# Mutations in a minibinder designed against a Paxillus rubicundulus DUF4219 protein

The target was the DUF4219 domain-containing protein of Paxillus rubicundulus Ve08.2h10, possibly a single domain of it.

Target sequence: MGKYDHIPMLTGLENYHAWRTDMKYALGAEDLWCHVSTGTDPSDPLDFASIKPLPTVIVQPTEAETLAIRKWLVDDIKTKGFIHCFLSTPIRQIVPNDQATTVRAIWDIIGRHYRRKDLSTQFVIRKQLAALRMKDASNASRYVGEHLSL

Starting binder: GSIELELDIYIYEDDDGKEMVDARIAILYDNGEYLDLLLERYLKFPYSPESEEKIRKAVIEMFEIVKKHQ

Backbone model:
Amino acid sequence: MGKYDHIPMLTGLENYHAWRTDMKYALGAEDLWCHVSTGTDPSDPLDFASIKPLPTVIVQPTEAETLAIRKWLVDDIKTKGFIHCFLSTPIRQIVPNDQATTVRAIWDIIGRHYRRKDLSTQFVIRKQLAALRMKDASNASRYVGEHLSL
Amino acid sequence: GSIELELDIYIYEDDDGKEMVDARIAILYDNGEYLDLLLERYLKFPYSPESEEKIRKAVIEMFEIVKKHQ
Repeated sequence: MGKYDHIPMLTGLENYHAWRTDMKYALGAEDLWCHVSTGTDPSDPLDFASIKPLPTVIVQPTEAETLAIRKWLVDDIKTKGFIHCFLSTPIRQIVPNDQATTVRAIWDIIGRHYRRKDLSTQFVIRKQLAALRMKDASNASRYVGEHLSL
Repeated sequence: GSIELELDIYIYEDDDGKEMVDARIAILYDNGEYLDLLLERYLKFPYSPESEEKIRKAVIEMFEIVKKHQ
């Protein structure tokens, strides 16, 4: 159990930076940083985002696709479990605990919670679409425009 | 089933005082029991007048990918 004894429990802004740095290297050592990283830094070849496999036919995944998706989900759950071990009880209460929320989204929520100077307007848009077509792509573009102008 | 879009846009100052945009774009499938993540993409770039267009382009590309897999 001593391998990670140096990682503090996240309790607040005072230890967030140290916690974040220690978590990054600990997750890297477990080959799980790829479940957290976003792949948005082209200068860092280790900033590789592990992407949930998308079946060739979404509603009819093959057996091989199902196994690949399951492996990705298991690794995501492992990463969530690891991070939770280093969150204080109050901090655990602010993170979602449901299947659809990836660890990457949880990491983003934690980071936003401790970002003191925040100029953003955050929008979460959920729309029900029966099928995807060109008009659906056009509708999504309009939704982006409407929400950014707010 | 149905397709849902989640769009989280966050504009902030980094440690150097530079205005940045972080965007999370997720397309989920509602199969009647739960929301199943299909595609998720993160963008991070300096804030600029082109910020809306960069996000719009990424959303459109992601919908086109999902469409090809239906």

All structures and binding effects described here were inferred by computation, and none was observed experimentally.

## Trial 1: I9R and Y34F

I9R with Y34F was computed to be neutral. On the binder's first strand, Arg9 lay against target Leu148 as isoleucine had, perhaps using its aliphatic stem. Binder loop residue 34 lost most of its contact with target Gln99. The starting design remained the running best.

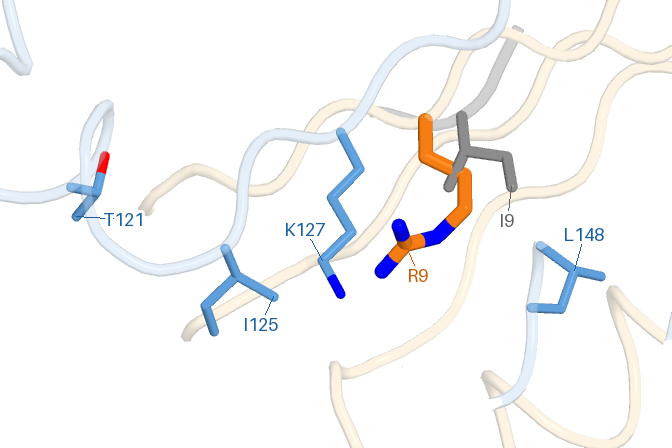
I9R near target Ile125, Lys127 and Leu148, with the old side chain gray, the new one orange and target residues blue. In every panel, a dashed line is a polar contact in that particular model; the text counts only contacts that most of the models share.

## Trial 2: Y42R and I60W

Y42R and I60W together were expected to reduce affinity and were dropped. On the third strand, binder Tyr42 had rested against target Thr38, Arg104 and Asp108 and hydrogen-bonded to the backbone of Arg104 and Ala105. Arginine formed a salt bridge with Asp108 but lost the other contacts and approached target Arg112 and Arg115, where repulsion was plausible. On the binder's helix, residue 60 exchanged target Ser141 for Ala137.

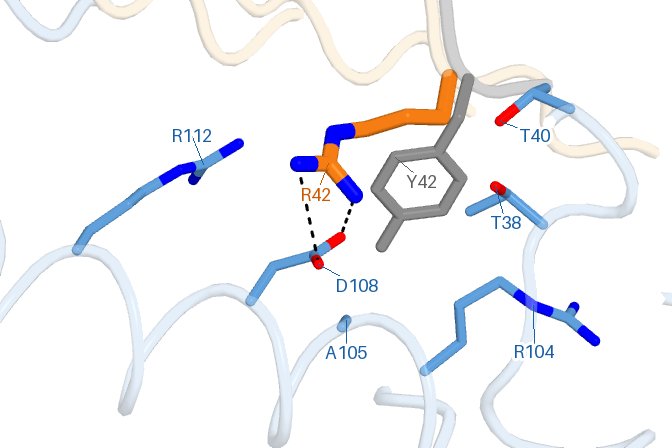
Y42R with target Thr38, Arg104, Ala105, Asp108 and Arg112.

## Trial 3: L28Y and E52K

The combination of L28Y and E52K was computed to be favorable and became the running best. Helix residue Glu52 had only leaned on target Leu148. Lysine contacted Gly145, Leu148 and Leu150 and hydrogen-bonded to the backbone of the first two, its amine suiting the carbonyls at a target helix end. Binder Tyr28, on the second strand, made no persistent contact, so Lys52 was the likelier contributor, though it was not tested alone.

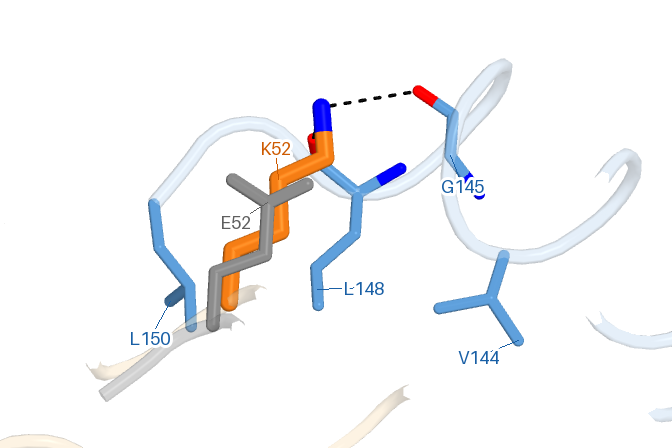
E52K with target Gly145, Leu148 and Leu150.

## Trial 4: E4K and D8E

Little change in affinity was expected from E4K and D8E, and neither was kept. On the first strand, binder residue 4 gave up a salt bridge with target Arg126 and settled against Leu129, Ala130 and Ala131. Binder Glu8 gained a bridge to target Arg112 as the pose shifted, possibly offsetting the loss.

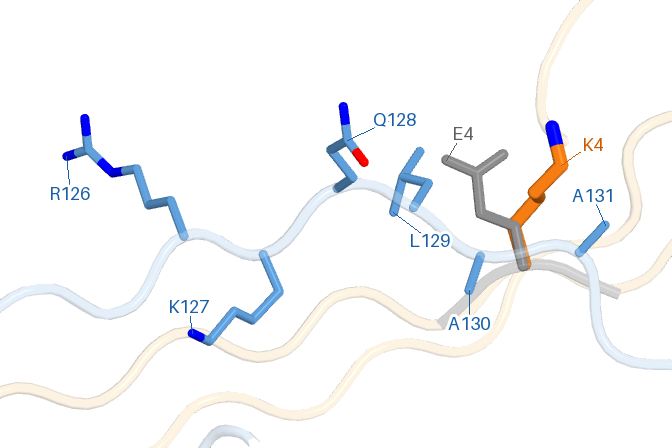
E4K with target Arg126, Leu129, Ala130 and Ala131.

## Trial 5: G1D and I9F

G1D with I9F was computed to make little difference, leaving the running best unchanged. The binder's first residue stayed free of lasting contacts. Binder Phe9 retained target Leu148 and added side-chain contact and a backbone hydrogen bond with Phe123, without evident benefit.

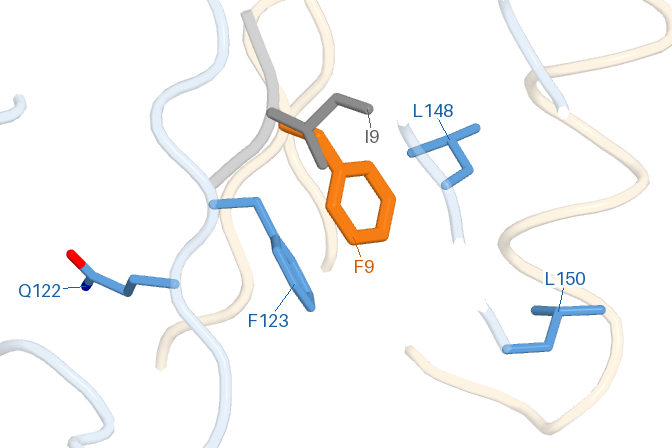
I9F with target Phe123, Leu148 and Leu150.

## Trial 6: Y10D and I60E

Y10D and I60E were expected to enhance affinity, and both were carried forward. Binder Tyr10, on the first strand, had lain against target Arg112. Aspartate kept that contact, reached Gln122, and added a salt bridge with Arg115 and a hydrogen bond to Ser120. An acid plausibly suited this basic patch. Binder Glu60 only grazed target Ala137 and Ser141, whereas isoleucine had rested on Ser141; its share of the gain was unresolved.

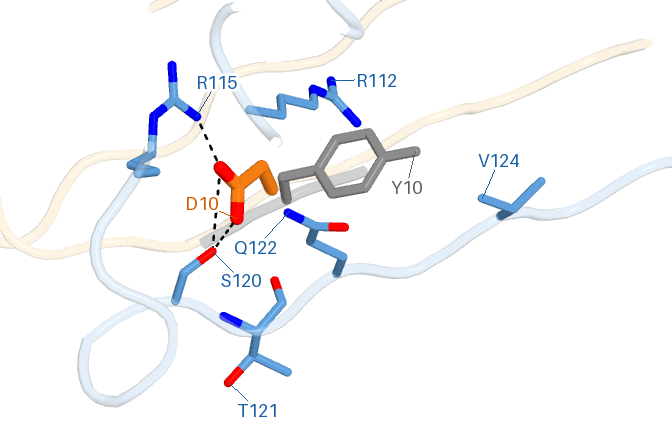
Y10D with target Arg112, Arg115, Ser120 and Gln122.

## Trial 7: D8T and I9V

The effect of D8T and I9V was computed to be negligible, and they were set aside. Binder residue 8 still touched target Arg112 but lost its backbone hydrogen bond there. Binder Val9 held target Leu148 while releasing Phe123, again suggesting that the Phe123 contact mattered little.

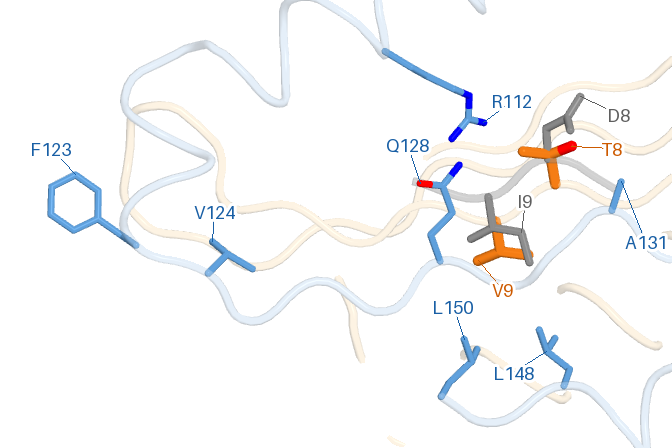
I9V and D8T with target Arg112, Phe123 and Leu148.

## Trial 8: I3V and L7A

I3V and L7A were expected to leave affinity about the same and were not retained. These first-strand binder residues kept their backbone hydrogen bonds with target Leu129 and Ile125, respectively, although Ala7 lost side-chain contact with Ile125. Main-chain pairing may have made the smaller side chains tolerable.

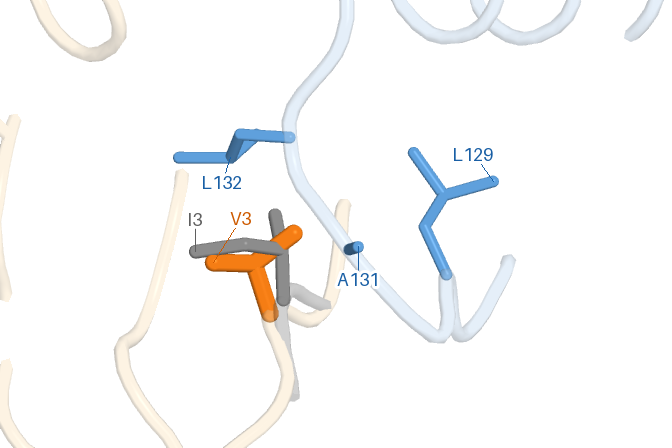
I3V with target Leu129, Ala131 and Leu132.

## Trial 9: H69L and Q70T

At the binder's C-terminus, H69L with Q70T was computed to be unfavorable and was discarded. Leu69 preserved the contacts with target Leu54, Thr56 and Ile58 but could not replace histidine's hydrogen bond to the Pro55 backbone. Binder Thr70 likewise lost glutamine's bond to the target Leu132 backbone. Either missing bond could have contributed.

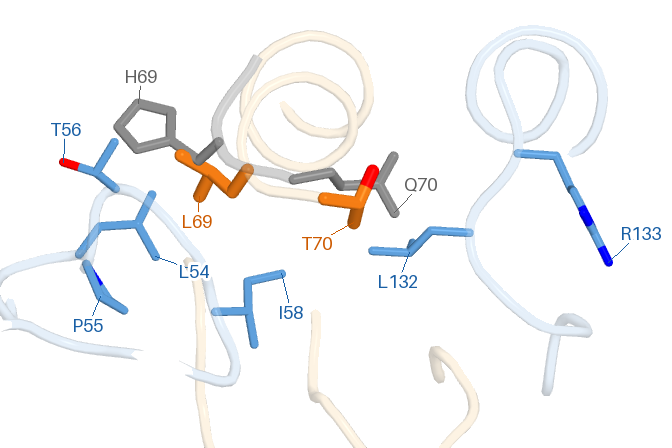
H69L and Q70T with target Leu54, Pro55, Thr56, Ile58 and Leu132.

## Trial 10: S2A, I9V, F63M and E64Q

Together, S2A, I9V, F63M and E64Q were computed to be neutral, so the running best stood. Binder Ala2 lost a hydrogen bond to target Gln128, while Val9 kept isoleucine's contacts. On the binder's helix, Met63 covered target Leu129, Ala137 and Ala140, missing only Asp136, and Gln64 stayed against Ala137.

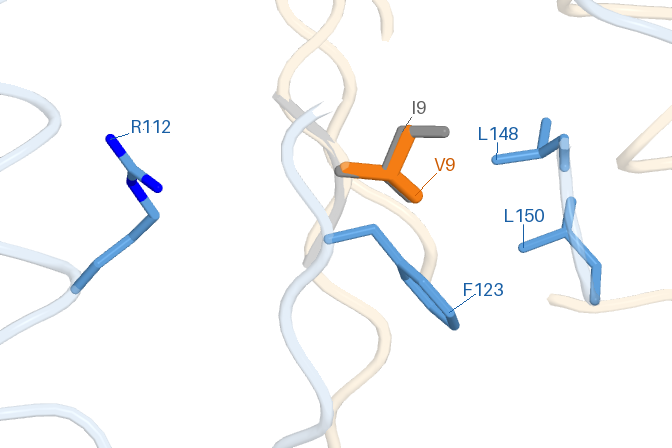
I9V with target Phe123, Leu148 and Leu150.

## Trial 11: I11Y, D30N, L37F and F63L

Enhanced affinity was expected from I11Y, D30N, L37F and F63L, which formed the new running best. On the first strand, binder Tyr11 added target Ile125 and Lys127 to its Leu150 contact, and its backbone pairing moved from Thr121 to Arg126. On the third strand, binder Phe37 kept target Lys52 and also reached Trp72 and Thr102. Binder Leu63 retained only target Ala137 and Ala140, and Asn30 had no lasting partner. The larger aromatic surfaces may have helped, but no mutation was isolated.

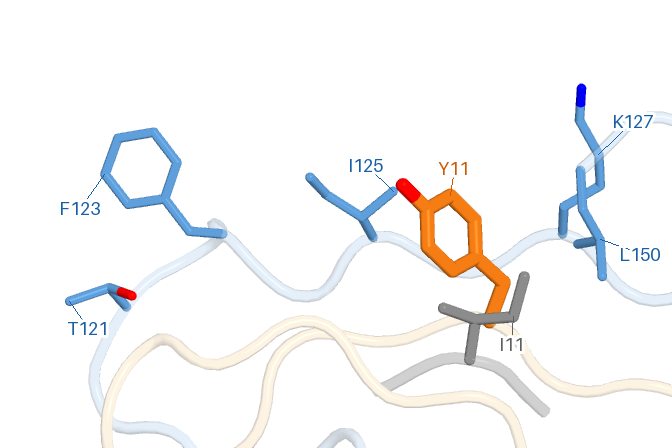
I11Y with target Thr121, Ile125, Lys127 and Leu150.

## Trial 12: E6K, L7R, E19D and E40Y

The set E6K, L7R, E19D and E40Y was computed to be strongly unfavorable and was rejected. No reliable binding arrangement emerged, so new contacts could not be assessed. Previously, binder Leu7 had lain against target Leu132 and binder Glu40 had formed a salt bridge with target Arg104, while residues 6 and 19 were peripheral. Adding positive charge against an arginine-rich target was one possible cause.

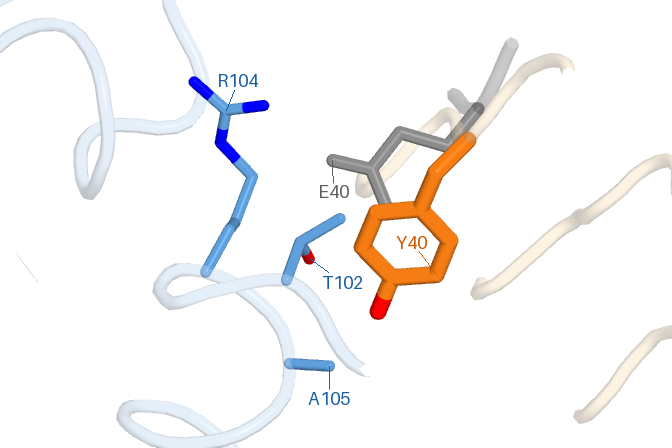
E40Y with target Thr102, Arg104 and Ala105.

## Trial 13: Y11I and Y42F

Y11I and Y42F were expected to have little effect on affinity and were not adopted. The pose shifted, and binder Ile11 resumed its earlier contacts with target Thr121 and Leu150. Binder Phe42 lost the hydroxyl's hydrogen bonds but stayed against target Thr38, Arg104 and Asp108. This suggested that the ring mattered more than the hydroxyl, and that Tyr11 alone did not explain the gain in trial 11.

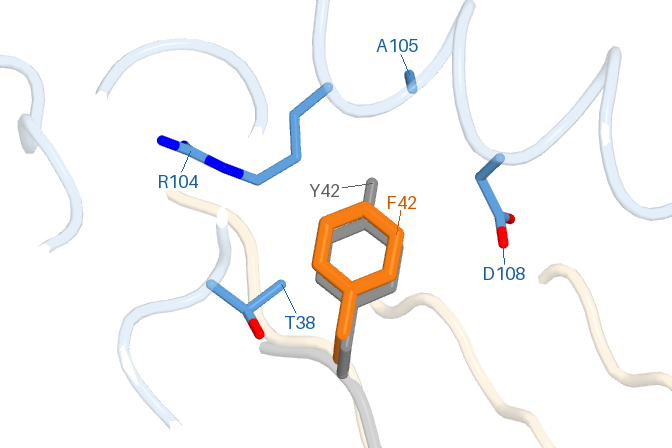
Y42F with target Thr38, Arg104, Ala105 and Asp108.

## Trial 14: L5W and L38Y

A large reduction in affinity was expected from L5W and L38Y, and both were dropped. On the first strand, Trp5 replaced leucine's glancing contacts with closer ones to target Ile125, Lys127 and Val144, while binder Glu4 lost its salt bridge with target Arg133. Third-strand Tyr38 kept target Leu54 and Ile58. Added bulk may have displaced the first strand, but the contacts did not explain so large a loss.

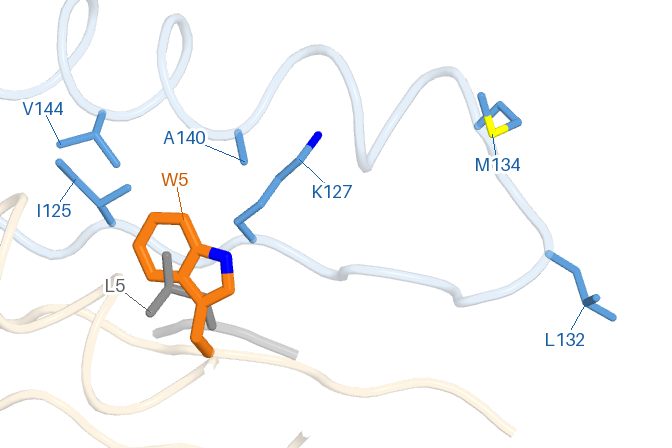
L5W with target Ile125, Lys127, Leu132 and Val144.

## Trial 15: E40Q, Y47F, E60D and V66T

E40Q, Y47F, E60D and V66T were jointly computed to be highly unfavorable and were not kept. Third-strand Gln40 traded the salt bridge with target Arg104 for a hydrogen bond to Thr102, and the pose shifted. Binder residues 47, 60 and 66 kept their respective contacts with target Leu150, Ser141 and, faintly, Ile58. As in trial 12, losing Glu40 was a plausible but unproven cause.

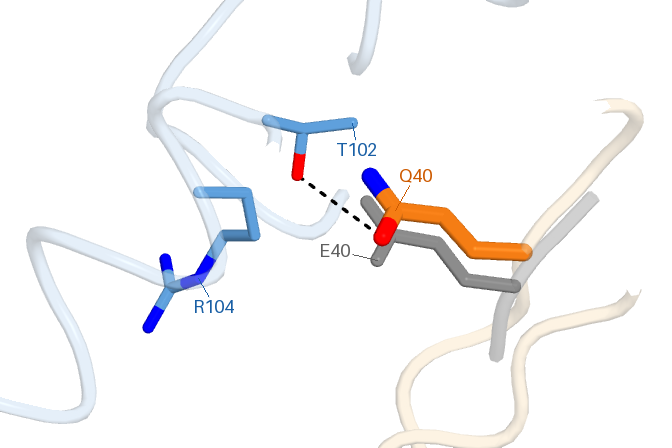
E40Q with target Thr102 and Arg104.

## Trial 16: Y12D and R56T

Y12D with R56T was expected to reduce affinity, and the running best was retained. First-strand Asp12 touched target Arg115, as tyrosine had, but formed no salt bridge. Helix residue 56 made only marginal contact before and after. These contacts offered no clear explanation.

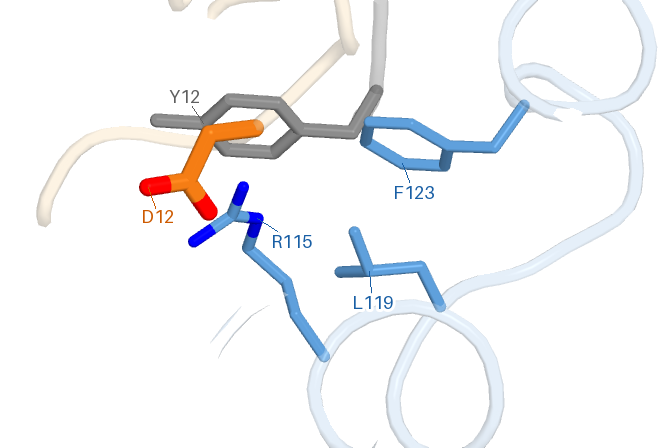
Y12D with target Arg115, Leu119 and Phe123, the old binder superimposed on the new pose.

## Final design

The best design overall came from trial 11 and carried Y10D, I11Y, L28Y, D30N, L37F, E52K, I60E and F63L. It was computed to be far more favorable than the start, with a confidently predicted interface.

Final binder: GSIELELDIDYYEDDDGKEMVDARIAIYYNNGEYLDFLLERYLKFPYSPESKEKIRKAVEEMLEIVKKHQ

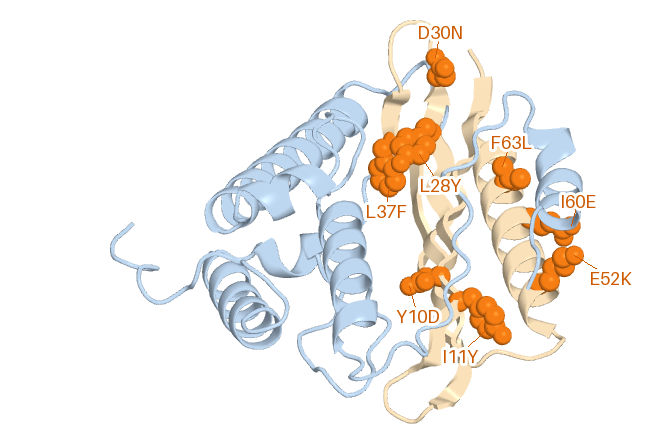
The whole final complex, with the target pale blue, the binder pale orange and side chains differing from the start as orange spheres.

## What the predictions favored

The predictions favored acidic binder residues facing target arginines: Asp10 and Asp22 at Arg115, Glu40 at Arg104, and Glu4 at Arg133. They also favored an aromatic ring at binder position 42, Phe37 against target Trp72, and aliphatic residues at 38, 55, 59 and 63 over nonpolar target surface. Binder Lys52 suited the target backbone at Gly145 and Leu148, and His69 sat along the target loop from Leu54 to Ile58. Binder position 9 accepted varied side chains, and position 11 took isoleucine or tyrosine.

Changes to avoid, all inferred from combined mutations, included arginine at binder position 7 or 42, removal of the acid at 40, extra bulk at 5 and 38, loss of the C-terminal hydrogen-bonding side chains, and Y12D paired with R56T.